Minibinder variants against a UBC core domain

The target is a UBC core domain-containing protein from Boreoeutheria. Its binding site comprises a strand, the loops at either end, and a neighbouring helical surface.

Target sequence: MEKGEATIYENRIYSLKIECGPKYPEAPPFVRFVTKINMNGVNSSNGVVDPRAISVLAKWQNSYSIKVVLQELRRLMMSKENMKLPQPPEGQCYSN

Starting minibinder, 80 residues: DDGTRTIIVLIYTFLVDDEDDDDYALTEDEVEDFKAIAAKMAGEDEPEEIEFEDGIKVFKFKDEDGKIEVYVVPVKIKKD

Here is the predicted structure of the unmutated complex.
């Protein structure tokens, strides 16, 4: 048996990159998913996380860390509105 | 110095149907699996340092170009 019953996200690994430019931490990092994901605030064409859609990025403070960004992304992925979204096939990546 | 740094993040999702929902960590087998994945992504055999904080595992590697960090973020998804 594979790891329990049928699930929306079961045993899926999503990959993303966080780019901390030369002005980091004064400026927020740039966040982009590498693997395709259907999630509010993530551009479905290129995987770019819209900073205006993520409060930590939209209201960035230079005391924030990468872990704060990841905790917010985790919180959003666990939200009801994102959990009910259909997901693309596992392992597909954005081409750009 | 202070050039642009790129951090690789692996988000591992799994479904739970239990009320024990906010406090979990990767199993030892999962840690080994992710360590192997992270090493392959970093082009190294094993990490220089492994950290665990707030449910996030960080594998730190050092190569010719500097340090490479791979973050593994477990995400617990409740049924319903």
């Amino acid at each position: 048996m594979e790891k329990g019953e049928a699930t929306i996200y079961e045993n899926r690994i999503y990959s993303l990159k966080i780019e901390c430019g030369p002005k980091y931490p004064e400026a927020p990092p740039f966040v982009r998913f590498v693997t395709k994901i259907n999630m509010n605030g993530v551009n479905s064409s290129n995987g770019v996380v819209d900073p205006r859609a993520i409060s930590v990025l939209a209201k960035w403070q230079n005391s924030y860390s990468i872990k704060v960004v990841l905790q917010e992304l985790r919180r959003l992925m666990m939200s009801k509105e994102n959990m009910k979204l259909p997901q693309p096939p596992e392992g597909q990546c954005y081409s750009n | 110095d202070d050039g642009t740094r790129t951090i690789i993040v692996l988000i591992y999702t799994f479904l739970v149907d239990d009320e024990d929902d906010d406090d979990y960590a990767l199993t030892e087998d999962e840690v080994e699996d992710f360590k192997a994945i992270a090493a392959k992504m970093a082009g190294e055999d094993e990490p220089e340092e492994i950290e665990f904080e707030d449910g996030i595992k960080v594998f730190k590697f050092k190569d010719e170009d500097g340090k490479i960090e791979v973050y593994v973020v477990p995400v617990k998804i409740k049924k319903d």

All structures and binding differences described here come from computational prediction, not from measurement. Each mutant is compared with the parent, meaning the best design so far, and its changes are carried forward only where stated. Residues belong to the binder unless labelled as the target's.

1. The p.Ile8Pro, p.Asp80Gln mutant is predicted to be a stronger binder than the starting design and becomes the parent. In the first strand, Pro8 only grazes target Leu16, as isoleucine does. Terminal Gln80 comes just within reach of target Met83, and Thr4 gains packing against target Glu19. Neither change can be credited alone.

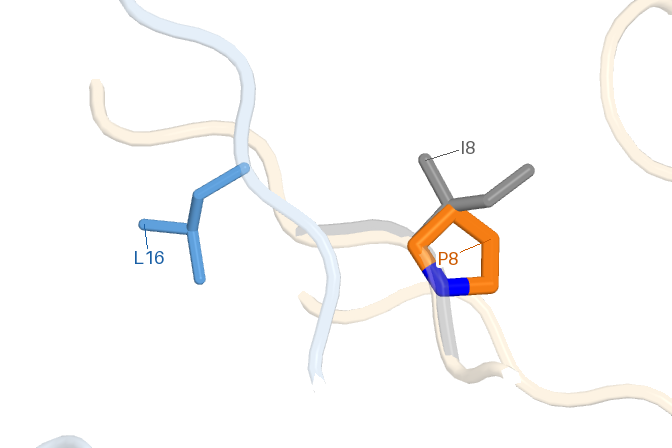
Close-up of p.Ile8Pro beside target Leu16, with the old side chain gray, the new one orange and target residues blue. Dashes in these pictures mark polar contacts in a single prediction; the discussion ignores those that don't recur across predictions.

2. Here p.Arg5Pro is examined, and predicted binding is greatly diminished. In the parent, Arg5 pairs its backbone with that of target Cys20; the mutant cannot be placed reliably on the target. Proline lacks an amide hydrogen and restricts the backbone, which probably disrupts this pairing.

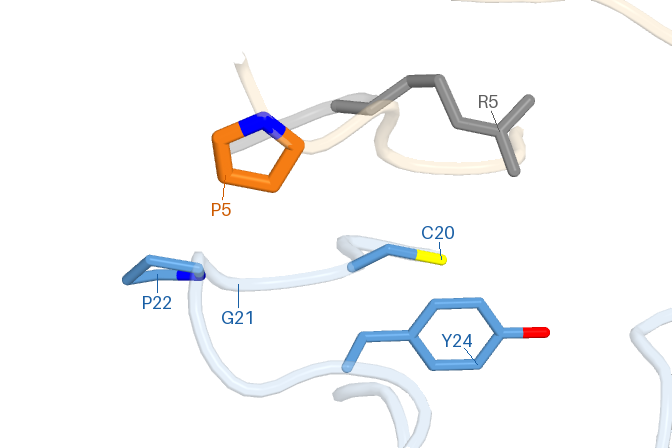
The p.Arg5Pro change laid onto the parent's pose, near target Cys20, Gly21 and Pro22.

3. Mutant p.Arg5Asn behaves in the model as a severely compromised binder, with no dependable bound structure. Asparagine could still make the backbone hydrogen bond to target Cys20, but like proline it is a poor strand former, which may explain both results.

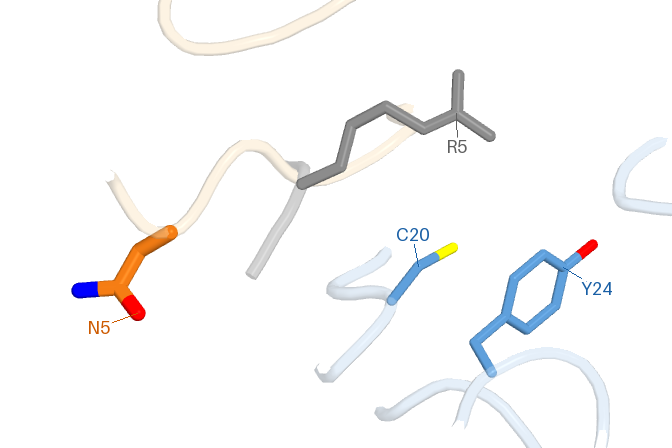
The p.Arg5Asn change laid onto the parent's pose, near target Cys20 and Tyr24.

4. The p.Arg5Met, p.Phe14Trp, p.Tyr24Phe mutant is predicted to bind about as well as the parent, which stays. Met5 keeps the backbone bond to target Cys20 and also packs against it. Trp14 brushes target Tyr9 and Asn11, while Phe24 rests on target Arg74. Position 5 thus seems to need a strand-compatible residue more than a positive charge.

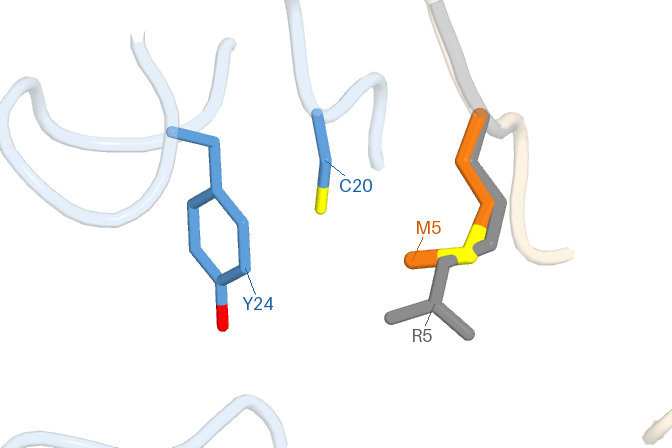
The p.Arg5Met change with target Cys20 and Tyr24.

5. Here p.Thr13Met, p.Val75Tyr and p.Gln80Ile are combined, and modelled binding falls sharply. Met13, in the first strand, finds new packing but lacks the hydroxyl that bonds to the backbone of target Arg12. Tyr75 keeps valine's contacts with target Arg74, Met77 and Met78, and Ile80 remains peripheral. The lost hydrogen bond or the added bulk could be responsible.

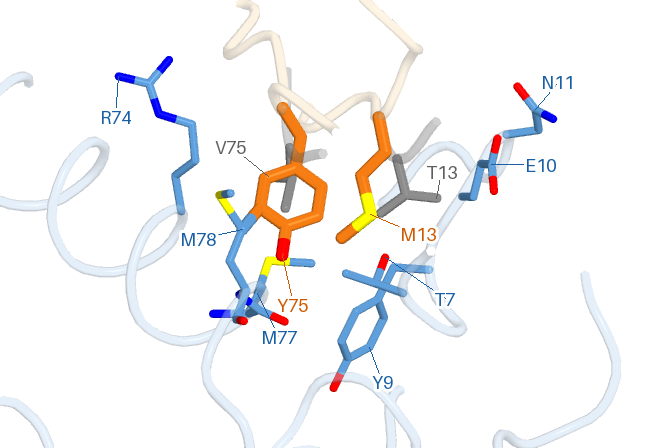
The p.Thr13Met and p.Val75Tyr changes with target Tyr9, Asn11, Arg74, Met77 and Met78.

6. Mutant p.Glu53Ile, p.Ile56Gln, p.Lys78Glu is computed to be a much poorer binder, and its placement is uncertain. In the parent, Glu53 forms a salt bridge with target Lys67 while Ile56 lies against the same lysine; Lys78 only skims target Met83. Removing both the charged and the nonpolar partner of that lysine is a plausible cause.

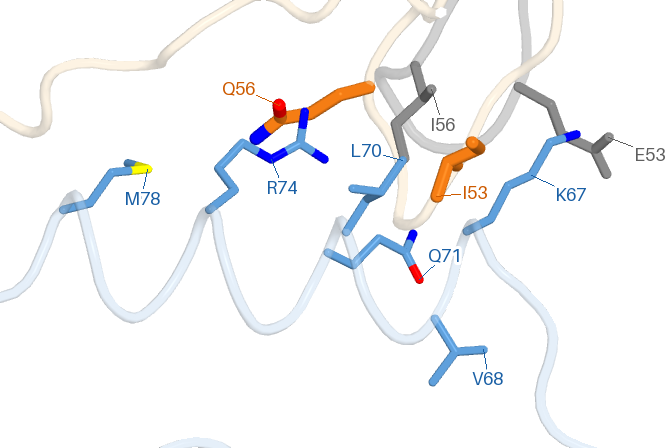
The p.Ile56Gln and p.Glu53Ile changes laid onto the parent's pose, near target Lys67, Leu70, Gln71 and Arg74.

7. The p.Gly3Leu, p.Val75Asp mutant is predicted to be far weaker than the parent and yields no trustworthy complex. Gly3 sits in a loop at the rim of the site, whereas Val75, in the fourth strand, nestles against target Arg74, Met77 and Met78. Burying a carboxylate beside the methionines is probably costly despite the nearby arginine, though Leu3 may contribute.

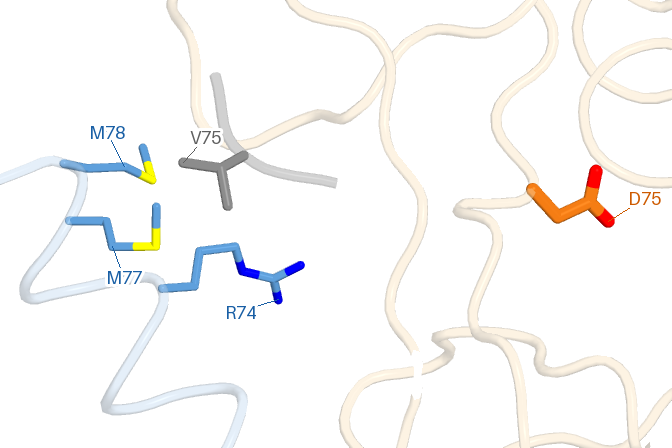
The p.Val75Asp change laid onto the parent's pose, near target Arg74, Met77 and Met78.

8. Here p.Leu10Lys is examined, and predicted binding is diminished. Lys10 retains the first-strand contacts with target Ile13 and Ser15 and adds a hydrogen bond to the serine, but Phe34 in the binder's helix loses touch with target Ile13. The new bond apparently does not repay the loss of nonpolar cover over that isoleucine.

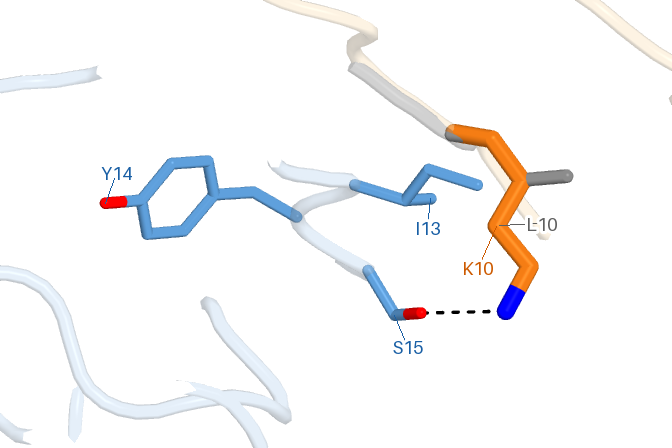
The p.Leu10Lys change with target Ile13, Tyr14 and Ser15.

9. Mutant p.Val73Asp, p.Lys79Ile behaves in the model as a greatly weakened binder with no reliable docking position. The parent's Val73, in the fourth strand, lies on target Leu70 and Arg74, while Lys79 makes no lasting contact. A charge pressed against the leucine is the likelier cause, although the changes are not separated.

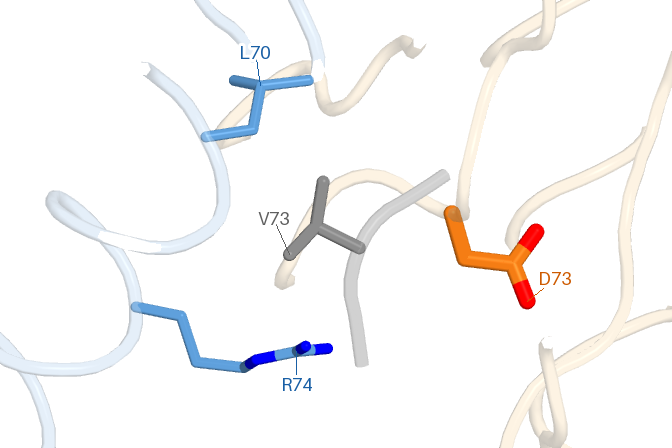
The p.Val73Asp change laid onto the parent's pose, near target Leu70 and Arg74.

10. The p.Asp2Pro, p.Phe14Lys, p.Lys67Pro mutant is predicted to bind more strongly than the parent and replaces it. None of the old residues touches the target consistently. Pro2 now grazes target Pro22 and Lys14 grazes target Asn11, while the binder's Pro67 has no regular partner on the target. Such faint contacts do not explain the gain.

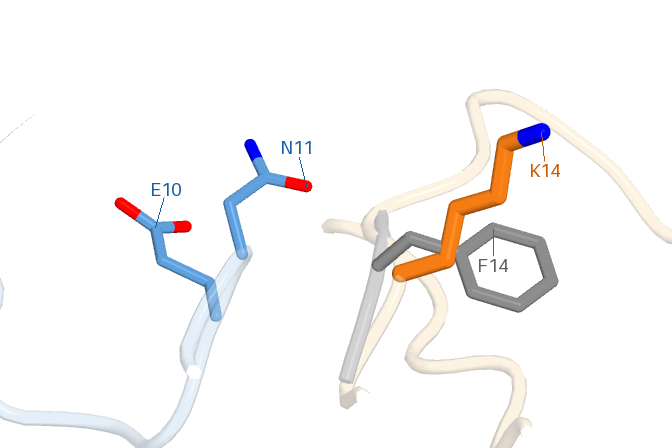
The p.Phe14Lys change with target Glu10 and Asn11.

11. Here p.Tyr24Phe and p.Ile77Lys are paired, and computed binding drops steeply. Loop residue 24 loses its contacts with target Arg74 and Met78. Residue 77 leaves target Tyr9 and Met83 for target Gly4, and packing by Val9 and Ile11 is rearranged. Losing a hydrophobic anchor in the fourth strand may shift the binder, but either change could contribute.

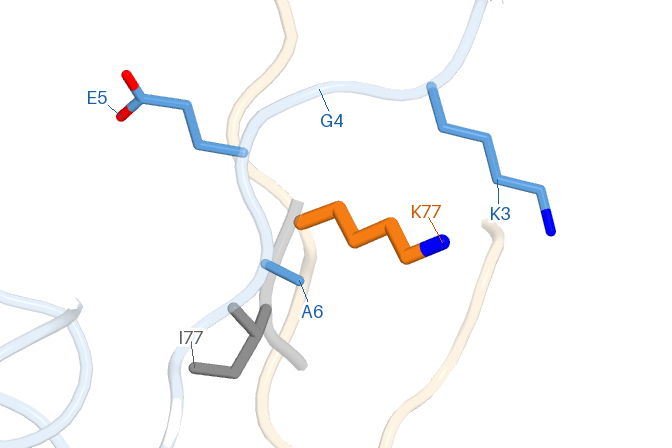
The p.Ile77Lys change, with the parent laid onto the new pose, near target Lys3, Gly4, Glu5 and Ala6.

12. Mutant p.Leu10Phe, p.Phe34Trp, p.Tyr71Ala is modelled as a compromised binder. Phe10 and Trp34 both preserve packing on target Ile13. Ala71, however, scarcely reaches target Leu70, where tyrosine spans target Ile66, Lys67 and Leu70. Uncovering this part of the helix is the most evident explanation, though it is not tested alone.

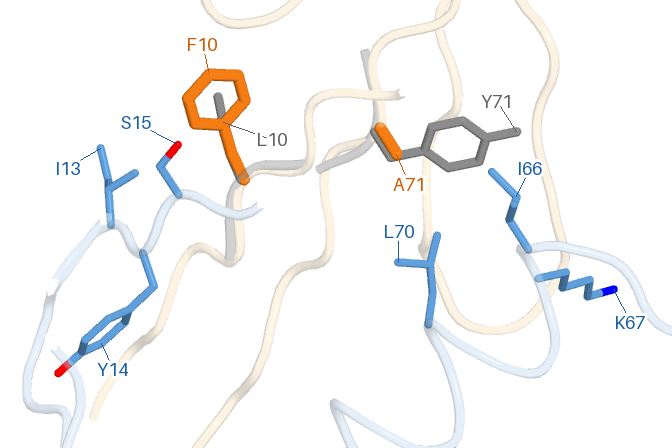
The p.Leu10Phe and p.Tyr71Ala changes with target Ile13, Ser15, Ile66, Lys67 and Leu70.

13. The p.Ile7Leu, p.Ile11Asp, p.Tyr24Trp mutant is expected to be far weaker than the parent, and no convincing bound arrangement emerges. The parent's Ile7 contacts target Ile66, and its Tyr24 contacts target Arg74 and Met78; both replacements keep broadly similar chemistry. Asp11 is the chief suspect, since it puts a charge where isoleucine sits among target Leu16, Phe33 and Met77.

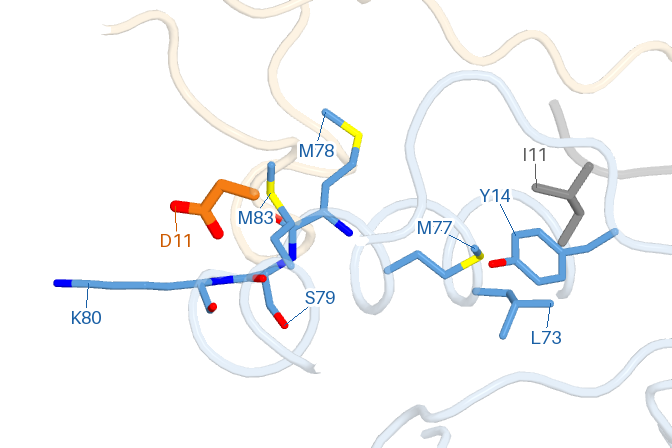
The p.Ile11Asp change laid onto the parent's pose, near target Tyr14, Leu73 and Met77.

14. Here p.Asp1Ser is examined. Predicted binding is enhanced, and this mutant becomes the parent. The change removes a negative charge from the N-terminal loop, but neither residue makes steady contact with the target, so the contacts offer no explanation.

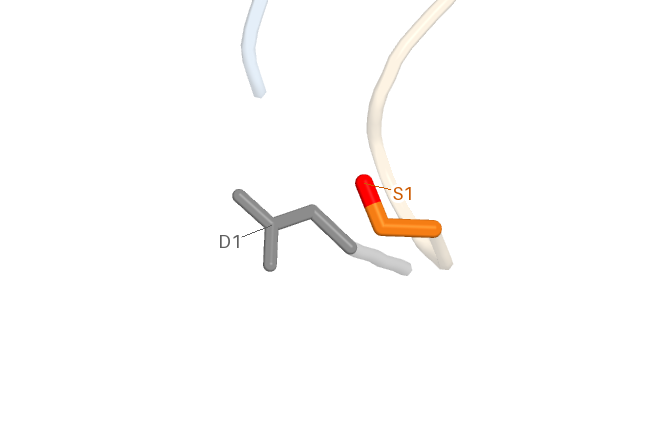
The p.Asp1Ser change, with no target residue close enough to be drawn.

15. Mutant p.Gly3Asp, p.Thr13Ile, p.Tyr71Phe behaves in the model as a weaker binder. Asp3 gains packing against target Pro22. Ile13 maintains the backbone pairing but cannot make threonine's side-chain hydrogen bonds to the backbone of target Tyr9, Asn11 and Arg12. Phe71 holds target Ile66 and Leu70 but loses target Lys67, as does Glu51 with its salt bridge. Either missing hydroxyl may matter.

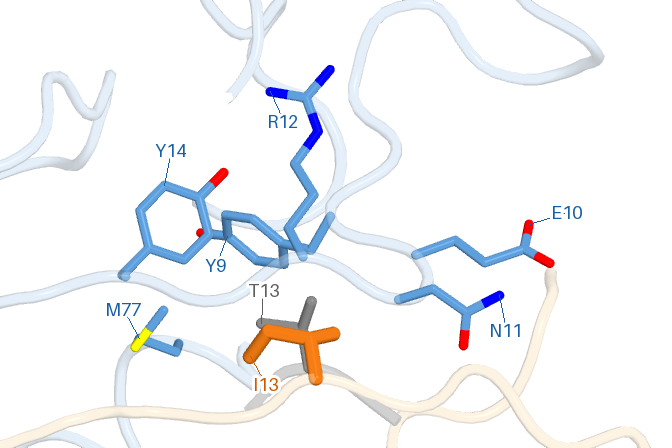
The p.Thr13Ile change with target Tyr9, Asn11, Arg12 and Tyr14.

16. The p.Val9Met, p.Asp54Thr mutant is predicted to be a much weaker binder than the parent. Met9 contacts target Leu16, Ile18 and Leu70 just as valine does, but loop residues 54 and 55 lose their backbone hydrogen bonds to target Arg74, and Glu51 loses its salt bridge. The longer methionine may crowd the interface, or threonine may reshape the loop.

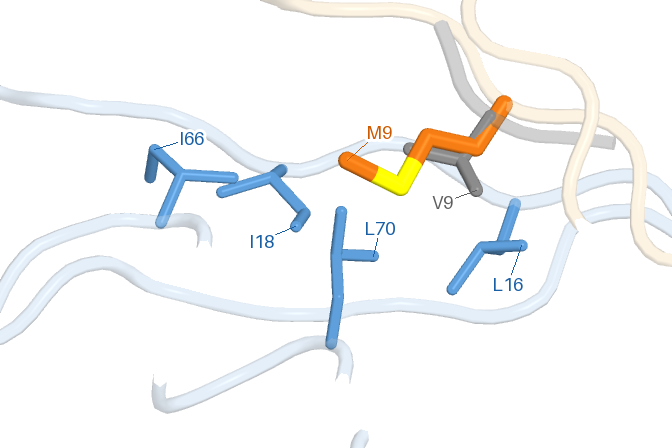
The p.Val9Met change with target Leu16, Ile18, Ile66 and Leu70.

17. Here p.Ile77Lys is examined alone, and predicted binding is diminished. Lysine gives up isoleucine's packing on target Tyr9 and only brushes target Met83, while Pro74 loses its backbone bond to target Arg74. This suggests a hydrophobic preference at position 77. The larger drop in mutant 11 may reflect its additional p.Tyr24Phe, though the parents also differ at position 1.

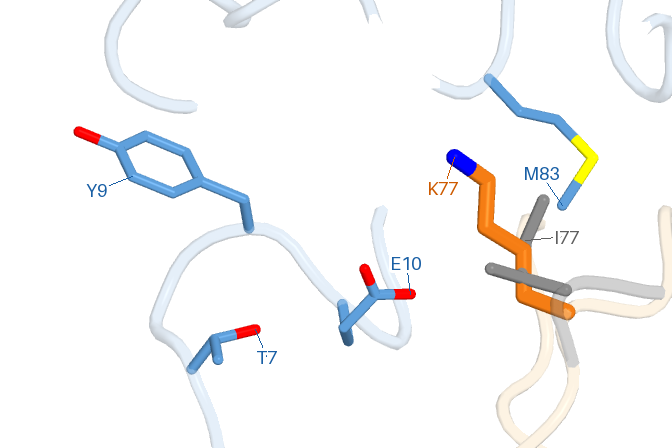
The p.Ile77Lys change with target Thr7, Tyr9, Glu10 and Met83.

The best design overall is mutant 14, predicted to bind far more strongly than the start. It carries p.Asp1Ser, p.Asp2Pro, p.Ile8Pro, p.Phe14Lys, p.Lys67Pro and p.Asp80Gln, all at positions with little or no target contact.

Final sequence: SPGTRTIPVLIYTKLVDDEDDDDYALTEDEVEDFKAIAAKMAGEDEPEEIEFEDGIKVFKFKDEDGPIEVYVVPVKIKKQ

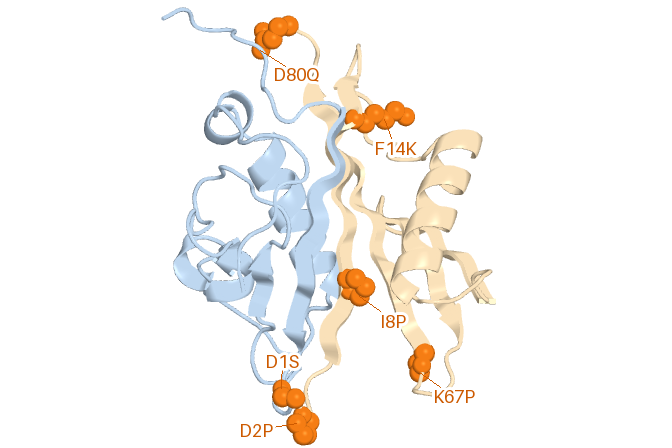
The whole final complex, with the target pale blue, the binder pale orange and side chains that differ from the start as orange spheres.

Against this target, the predictions favor a binder strand that pairs through positions 5, 7, 9, 11 and 13 with the target's backbone from Cys20 back to Asn11. Within it, they point to a good strand former such as arginine or methionine at 5, nonpolar side chains at 7, 10 and 11, a compact valine at 9, and threonine at 13 to hydrogen-bond to the target's backbone.

Over the target's helical surface, they favor tyrosine at 71 and branched hydrophobic residues at 73, 75 and 77. Glu51, Glu53 and Ile56 engage target Lys67, while backbone groups at 54, 55 and 74 hold target Arg74. The predictions argue against proline or asparagine at 5, charges at 10, 11, 73, 75 or 77, and a small residue at 71. Only the preferences at 5, 10 and 77 are supported by single changes; the rest are inferred from contacts and combined mutants.